# Designing a nanobody against IF-3

The target is bacterial translation initiation factor IF-3, possibly a single domain of it. The site combines a helix carrying an exposed phenylalanine with a neighbouring patch of aspartates.

Target sequence: MTIAKDMMVNDGIRARELRLIDQNGDQLGVKTKAEALKVAEQADLDVVLVAPKAKPPVARIMDYGKYRFEQQKKNVKLVKNKK

Starting nanobody: EVQLVESGGGLVQPGGSLRLSCAASGRTVDISTFGWFRQAPGQEREFVALIRWSGGSTDYSDSAKGRFTISRDNAKNTVYLQMNSLKPEDTGVYFCAALKRGQSGETYWGQGTQVTVSS

Co-folded model of the target and the binder:
Amino acid sequence: MTIAKDMMVNDGIRARELRLIDQNGDQLGVKTKAEALKVAEQADLDVVLVAPKAKPPVARIMDYGKYRFEQQKKNVKLVKNKK
Amino acid sequence: EVQLVESGGGLVQPGGSLRLSCAASGRTVDISTFGWFRQAPGQEREFVALIRWSGGSTDYSDSAKGRFTISRDNAKNTVYLQMNSLKPEDTGVYFCAALKRGQSGETYWGQGTQVTVSS
């Protein structure tokens, strides 16, 4: 089952070159997909395509799993009020 | 494709400790992140902790910080949640979750293990 609001990550990214933003928000310039993946691996993070229509596409180094789980955290709050 | 089996739940007194296990089988090479969620009766499931499988980086909910520790044993494809200083509000069913790597982002869930903190 496909989860809604998926982003292109890691090997799923089809672009050969990306404008890469690191985990601290610093711009690393235009990198190949392979270079971006190496940067992410060294930081134990992912390459996530955040602006796929940009030229070149923009990707960010971030923890995609944390992002997905945090989306679930935000939804859970709606029903936990004490009575 | 990936099966998760939780164990280690039970009844403990406030202040006690419990260690949960989540054994993963199947295509576990596809999993990027494991986590624990919990659900109290009448509540939606809430995040507790996560661990990245390859590098081991962790994160915790505010309620878990300082009391719970998530860890892994890659050789056994098992994730653990060490729960210390347990409180009645920690009562609930604890679910192991696994996030498939890649765009699809499917989340696999175990069946859950009951944790009850009561006198």
């Amino acid at each position: 089952m496909t989860i809604a609001k998926d982003m292109m990550v890691n090997d799923g990214i089809r672009a050969r070159e990306l404008r890469l933003i690191d985990q601290n928000g610093d711009q690393l310039g235009v990198k190949t997909k392979a270079e971006a993946l190496k940067v992410a691996e060294q930081a134990d993070l992912d390459v996530v395509l955040v602006a796929p229509k940009a030229k070149p596409p923009v990707a960010r180094i971030m923890d995609y799993g944390k992002y997905r789980f945090e989306q679930q955290k935000k939804n859970v709050k709606l029903v936990k009020n004490k009575k | 494709e990936v099966q998760l089996v939780e164990s280690g739940g039970g009844l403990v007194q406030p202040g006690g400790s419990l260690r949960l296990s989540c054994a993963a089988s199947g295509r576990t090479v596809d999993i990027s992140t494991f986590g624990w969620f919990r659900q109290a009766p009448g509540q939606e499931r809430e995040f507790v902790a996560l661990i990245r499988w390859s590098g081991g980086s962790t994160d915790y909910s505010d309620s878990a910080k300082g009391r719970f520790t998530i860890s892994r044993d890659n050789a056994k494809n098992t994730v653990y949640l060490q729960m210390n200083s347990l409180k009645p509000e920690d009562t609930g069913v604890y679910f192991c979750a696994a996030l498939k790597r890649g765009q699809s982002g499917e989340t696999y869930w175990g069946q859950g293990t009951q944790v009850t903190v009561s006198s």

All structures and binding effects described here are computed, not measured. Numbering runs sequentially along each chain, without an antibody scheme. Swaps are always in the binder, and target residues are marked as such. Each mutant is built from and compared with the incumbent, the best design so far.

## 1. What does L99D do?

L99, in CDR3, rests against G65, R68 and F69 of the target helix.

Result: The mutant scores below the starting design and has no reliable placement. Aspartate probably cannot replace leucine's nonpolar cover of the phenyl ring, even with an arginine nearby.

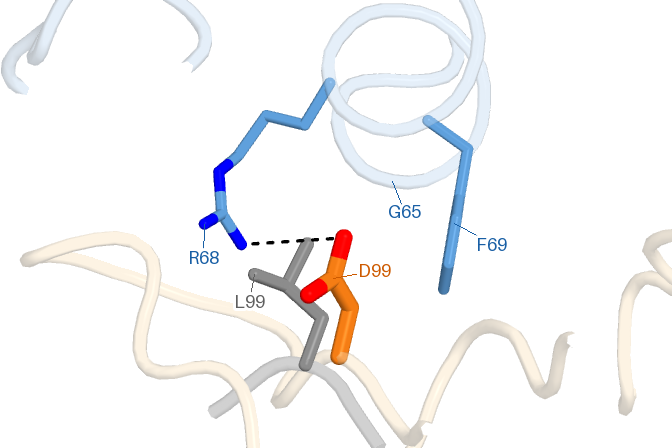
L99D beside target G65, R68 and F69, with the old side chain gray, the new orange and target residues blue. These views use one predicted model apiece and draw its polar contacts as dashes; the text goes by what most predictions agree on, which may be fewer bonds.

## 2. How does L50M/L99V/E106W fare?

L50, in CDR2, lies against target K66 and F69, and L99 also covers that ring. E106, in CDR3, has no lasting contact.

Result: The modelled interface deteriorates, leaving the binding mode uncertain. Methionine and valine are nonpolar, so shape may matter too, though tryptophan could also be responsible.

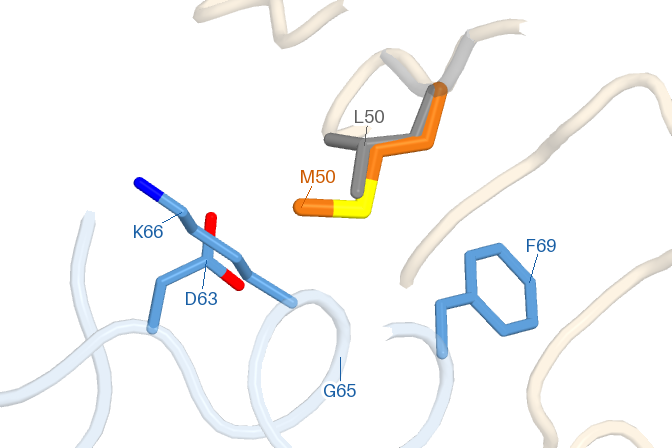
L50M, overlaid on the earlier pose, near target K66 and F69.

## 3. What follows from S54I/G55S/E106T?

In CDR2, S54 and the G55 backbone both hydrogen-bond to target D44. E106 makes no regular contact.

Result: The combination is predicted to be deleterious, and its placement is unresolved. The turn beside the aspartate may be disturbed, but no single swap can be blamed.

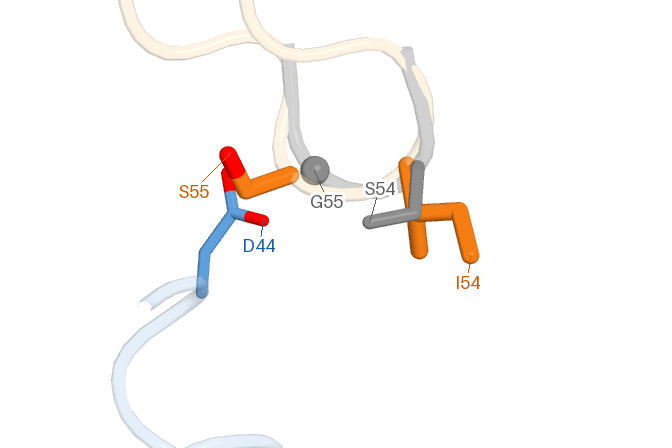
S54I and G55S, overlaid on the earlier pose, beside target D44.

## 4. What about L50V/R52W/L99Y?

Both leucines contact target F69. R52, in CDR2, forms salt bridges with target D44, D46 and D63 and hydrogen-bonds to the target backbone at D44 and L45.

Result: This mutant scores below the incumbent, without a dependable pose. Tryptophan cannot offset the acidic patch's charge, a plausible cost alongside the altered packing.

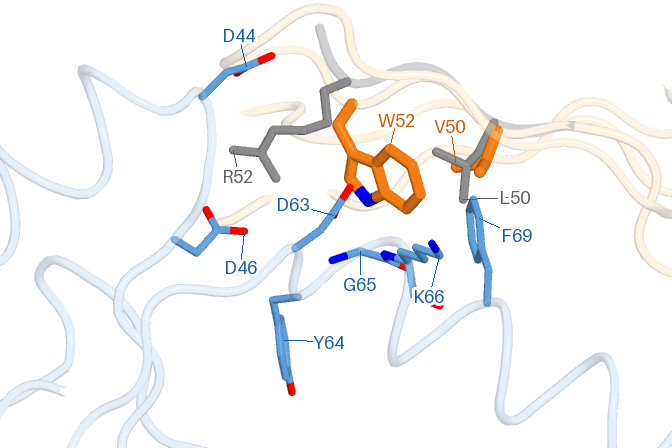
R52W and L50V, overlaid on the earlier pose, near target D44, D46, D63 and F69.

## 5. What does L99P do?

Proline replaces the leucine lying across target G65, R68 and F69.

Result: The modelled interface deteriorates, and no clear pose emerges. Proline reaches less far and constrains the backbone, so it probably leaves the ring less well covered.

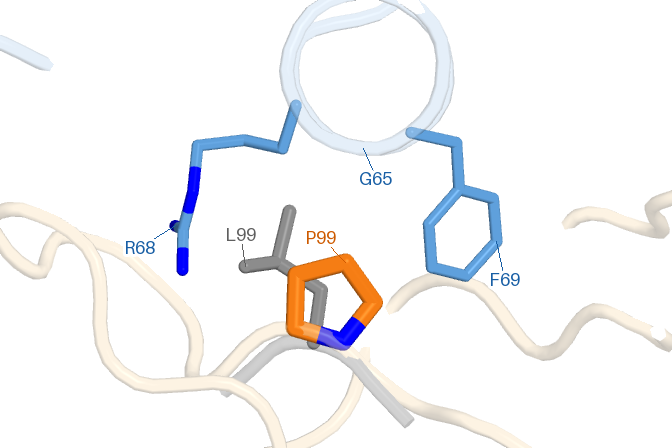
L99P beside target G65, R68 and F69.

## 6. How does S32H fare?

S32, in CDR1, has no persistent contact with the target.

Result: The mutant scores above the starting design and becomes the incumbent. H32 hydrogen-bonds to target D46. Histidine's longer reach apparently brings another donor to the acidic patch.

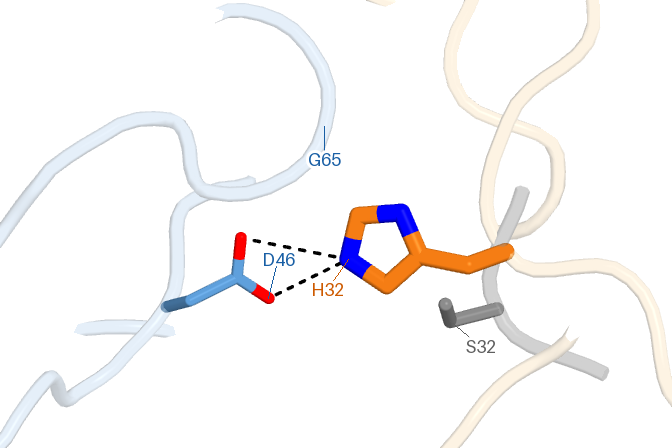
S32H near target D46 and G65.

## 7. What follows from T107A?

In the incumbent, T107 of CDR3 hydrogen-bonds to target Q72.

Result: The swap is predicted to be strongly deleterious, with no trustworthy pose. Alanine offers neither a hydrogen bond nor much packing surface, probably leaving a gap against the helix.

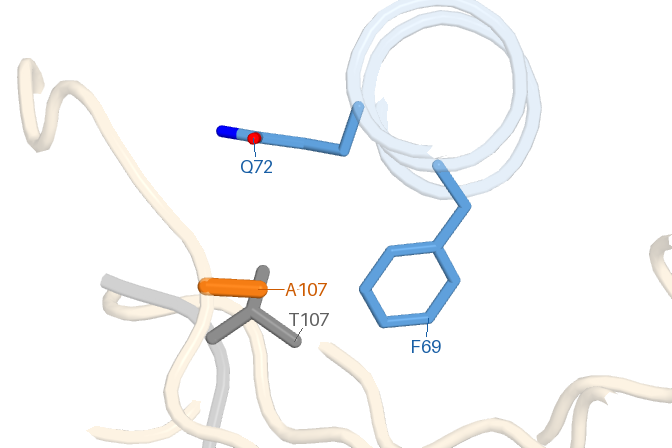
T107A beside target F69 and Q72.

## 8. What about D59S/S104L/T107I?

D59, in CDR2, forms a salt bridge with target K66. In CDR3, S104 grazes target D6 and T107 bonds to target Q72.

Result: The modelled interface improves, and all three swaps carry forward. I107 packs against target F69 and Q72, S59 only brushes target K66, and L104 finds no regular partner. Nonpolar packing may more than repay the lost polar contacts, although isoleucine's contribution is not isolated.

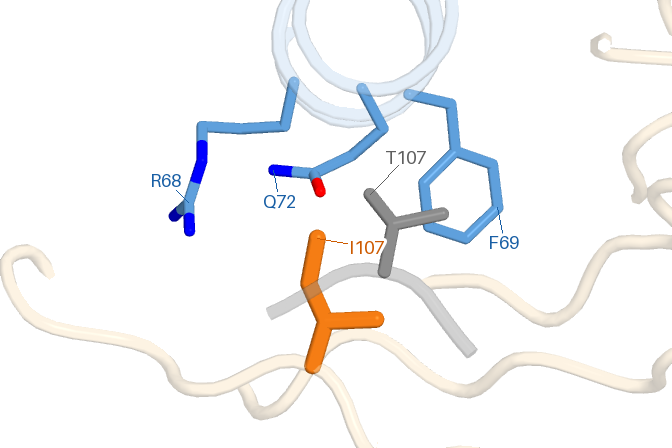
T107I beside target R68, F69 and Q72.

## 9. How does T33K/L50Q/L99H fare?

T33 of CDR1, L50 and L99 all surround target F69.

Result: The mutant scores far below the incumbent and cannot be placed reliably. Charged and polar groups probably make a poor lining for a phenyl ring.

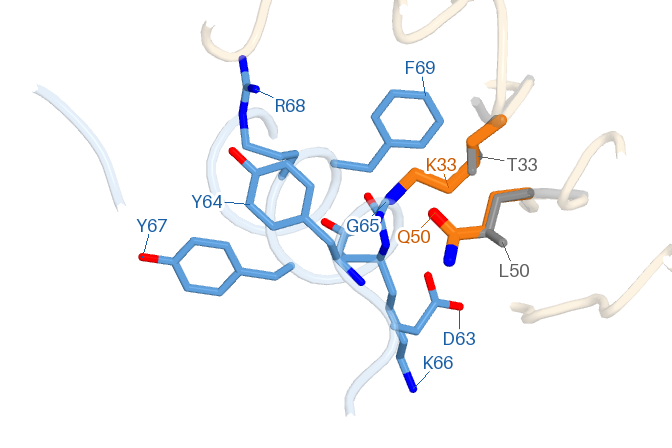
L50Q and T33K, overlaid on the earlier pose, around target K66 and F69.

## 10. What does G35T/S57G/L99M do?

G35, in CDR1, skims target F69, which L99 packs against. S57, in CDR2, hydrogen-bonds to target D44 through both backbone and side chain.

Result: The modelled interface deteriorates sharply, and the pose is undetermined. Glycine removes a hydroxyl, while threonine and methionine reshape the ring's surroundings. Any of these could contribute.

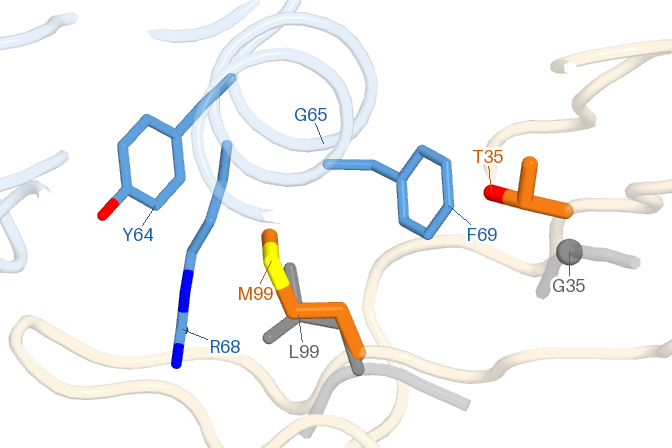
L99M and G35T near target G65, R68 and F69.

## 11. What follows from H32R/G35F/G56P?

H32 bonds to target D46, and G35 lightly contacts target F69. In CDR2, the G56 backbone bonds to target D44.

Result: These swaps are predicted to be highly deleterious, giving no convincing placement. Proline lacks a backbone NH to donate, and phenylalanine may crowd the target ring. Arginine's own effect is unknown.

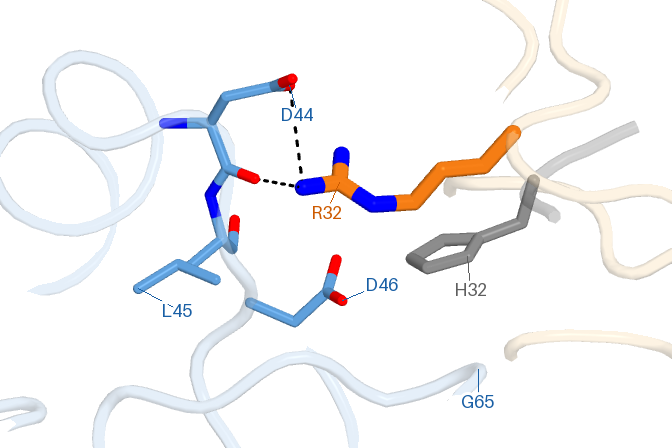
H32R near target D44, L45 and D46.

## 12. What about R52N/G55D/S57Y?

All three original residues hydrogen-bond to target D44, and R52 pairs with the surrounding aspartates too.

Result: Lacking a settled pose, the mutant scores far below the incumbent. Removing a positive charge and adding a negative one probably suits this acidic surface badly, and tyrosine adds bulk.

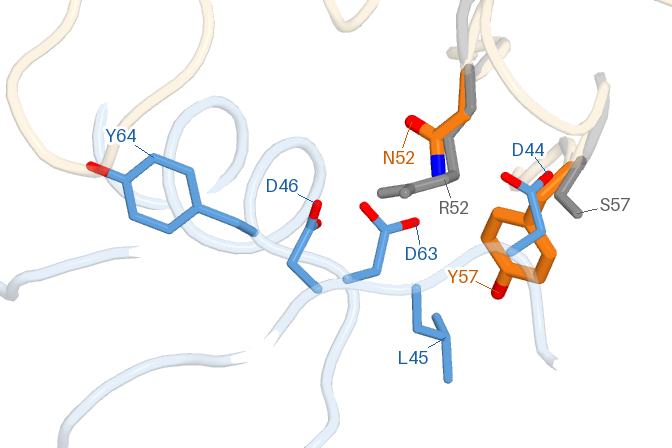
R52N and S57Y, overlaid on the earlier pose, near target D44, D46 and D63.

## 13. How does G35Q/R52K/Q103K fare?

G35 borders target F69, R52 engages the acidic patch, and Q103 of CDR3 leans on target M8.

Result: The modelled interface deteriorates greatly, with no secure placement. Lysine keeps the charge at 52 but may not reproduce arginine's broad fan of hydrogen bonds. The other swaps prevent a firm conclusion.

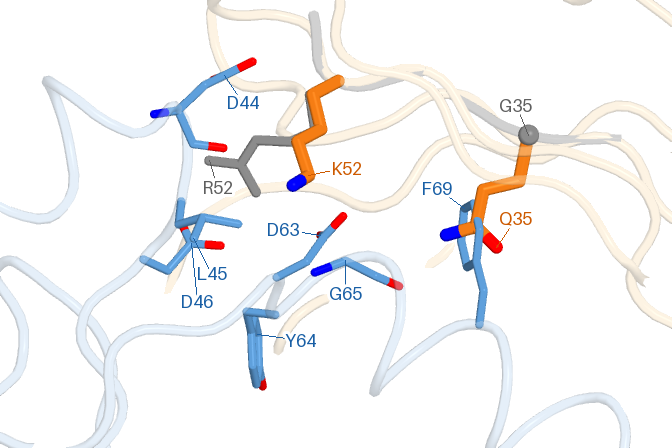
R52K and G35Q, overlaid on the earlier pose, near target D44, D46, D63 and F69.

## 14. What does T33S/F34Y/R52L do?

T33 sits against target F69, which its CDR1 neighbour F34 only grazes. R52 bridges the target aspartates.

Result: The predicted effect is severely deleterious, and the binding mode is unclear. Leucine cannot form salt bridges and serine gives up a methyl group, so both parts of the site may suffer.

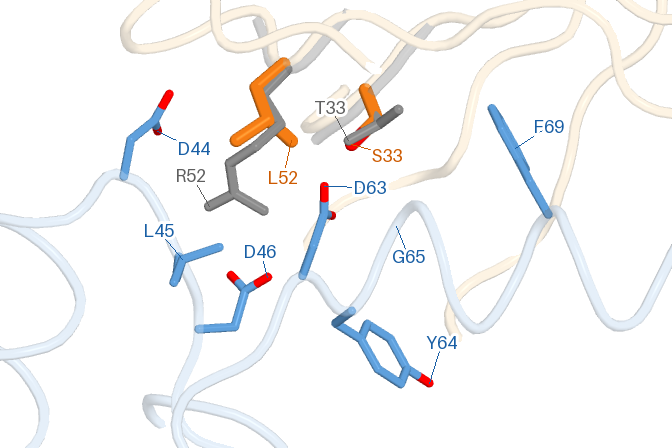
R52L and T33S, overlaid on the earlier pose, near target D44, D46, D63 and F69.

## 15. What follows from G55S/S59D/G105S?

The backbones of G55 and CDR3's G105 bond to target D44 and R68, respectively. S59 brushes target K66.

Result: The mutant scores below the incumbent. S55 bonds to target D44, but S57 loses its backbone bond there. S105 keeps the backbone bond to target R68. D59 regains the salt bridge with target K66 yet lies close to target E70. That repulsion and the lost bond may outweigh the gains.

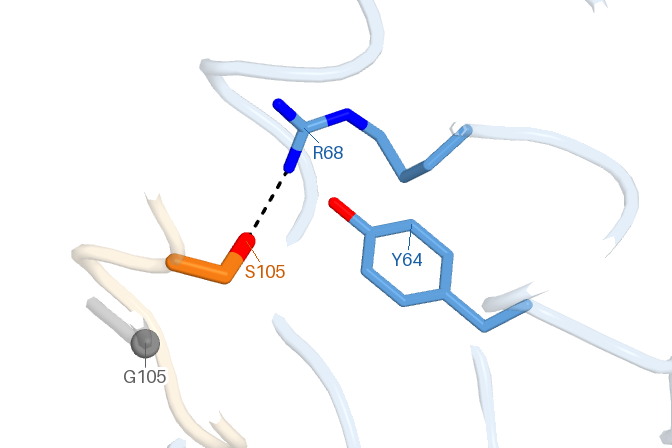
G105S beside target Y64 and R68.

## 16. What about S57D/S59V/A97S?

S57 bonds to target D44, S59 skims target K66, and A97 of CDR3 packs against target F69.

Result: The modelled interface deteriorates markedly, yielding no credible pose. An acid facing an acid and a hydroxyl beside the phenyl ring are both plausible causes.

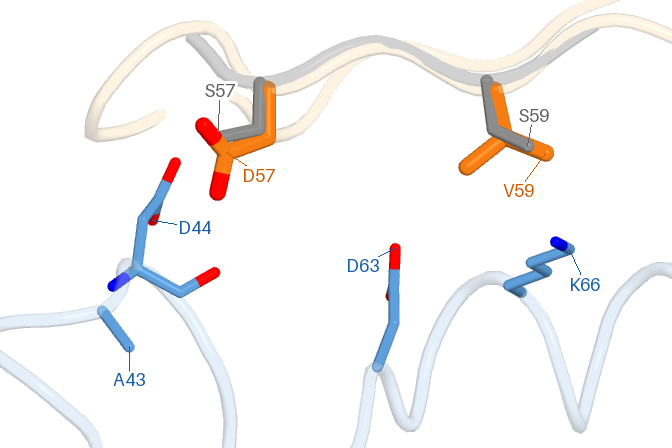
S57D and S59V, overlaid on the earlier pose, near target D44 and K66.

## 17. What does S57D do alone?

Only the serine that packs against and hydrogen-bonds to target D44 changes.

Result: The mutant scores far below the incumbent, again without a reliable pose. This swap alone suffices for a large loss, probably because a hydrogen-bond donor becomes a repelling carboxylate.

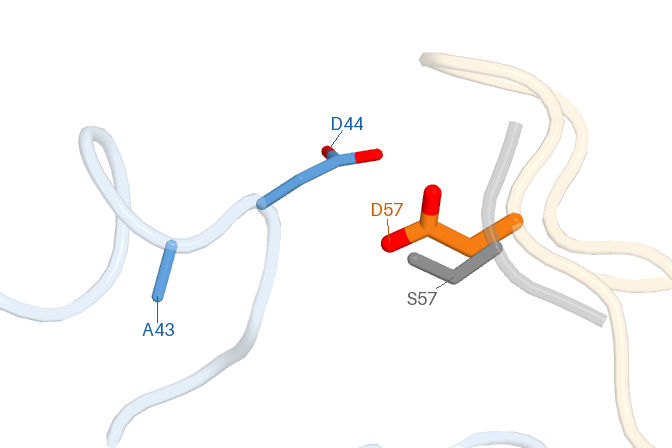
S57D beside target A43 and D44.

## 18. How does F34V/S54R/G105N fare?

In the incumbent, F34 and S54 make only glancing contact with target F69 and D44, respectively. The G105 backbone bonds to target R68.

Result: The combination is predicted to be strongly beneficial and becomes the incumbent. N105 keeps the backbone bond and adds hydrogen bonds to target D6 and Y64. V34 still just grazes the ring, and R54 has no stable partner.

Elsewhere, S59, L99 and L104 gain packing against target K66, G65 and V9, respectively. G55 loses its bond to target D44, and Q103 leaves target M8. Asparagine may anchor CDR3 more firmly, but the credit cannot be divided among the swaps.

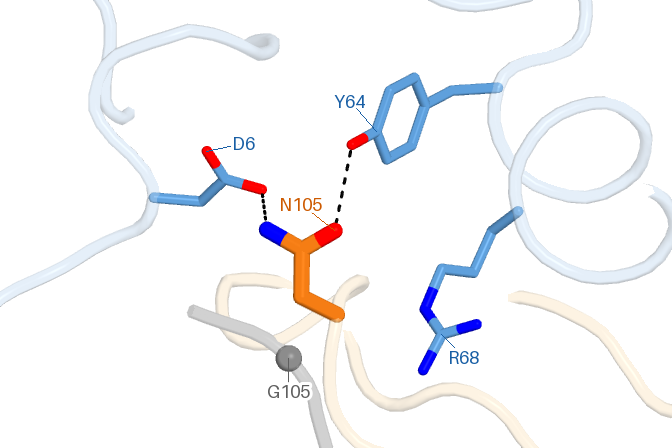
G105N near target D6, Y64 and R68, with the previous binder overlaid on the new pose.

## What does this target want from a binder?

The best design is mutant 18, carrying S32H/F34V/S54R/D59S/S104L/G105N/T107I. It scores far above the start, and its interface is predicted with confidence.

Final nanobody: EVQLVESGGGLVQPGGSLRLSCAASGRTVDIHTVGWFRQAPGQEREFVALIRWRGGSTSYSDSAKGRFTISRDNAKNTVYLQMNSLKPEDTGVYFCAALKRGQLNEIYWGQGTQVTVSS

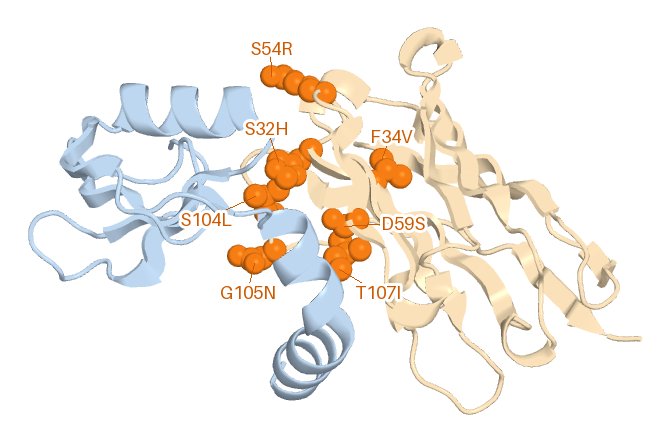
The final complex, target pale blue and binder pale orange, with side chains that differ from the start as orange spheres.

The predictions favor a largely nonpolar pocket around target F69, formed by binder T33, L50, A97, L99 and I107 with framework F37 and F47. Leucine suits position 99, where aspartate and proline each score lower alone. Position 107 appears to need more bulk than alanine.

For target D44, D46 and D63, the predictions favor positive charge and hydrogen-bond donors: binder R52, H32, S57 and the G56 backbone. Every mutant replacing R52 scores lower, though each also carries other swaps. At the edge, binder N105 supplies an amide for target D6 and Y64, while L104 covers target V9 and Y64.

The predictions argue against an acid at binder 57 and, less conclusively, against bulk at 35, polar groups around the target ring, and an acid at 59, where a salt bridge can come with a repelling neighbour.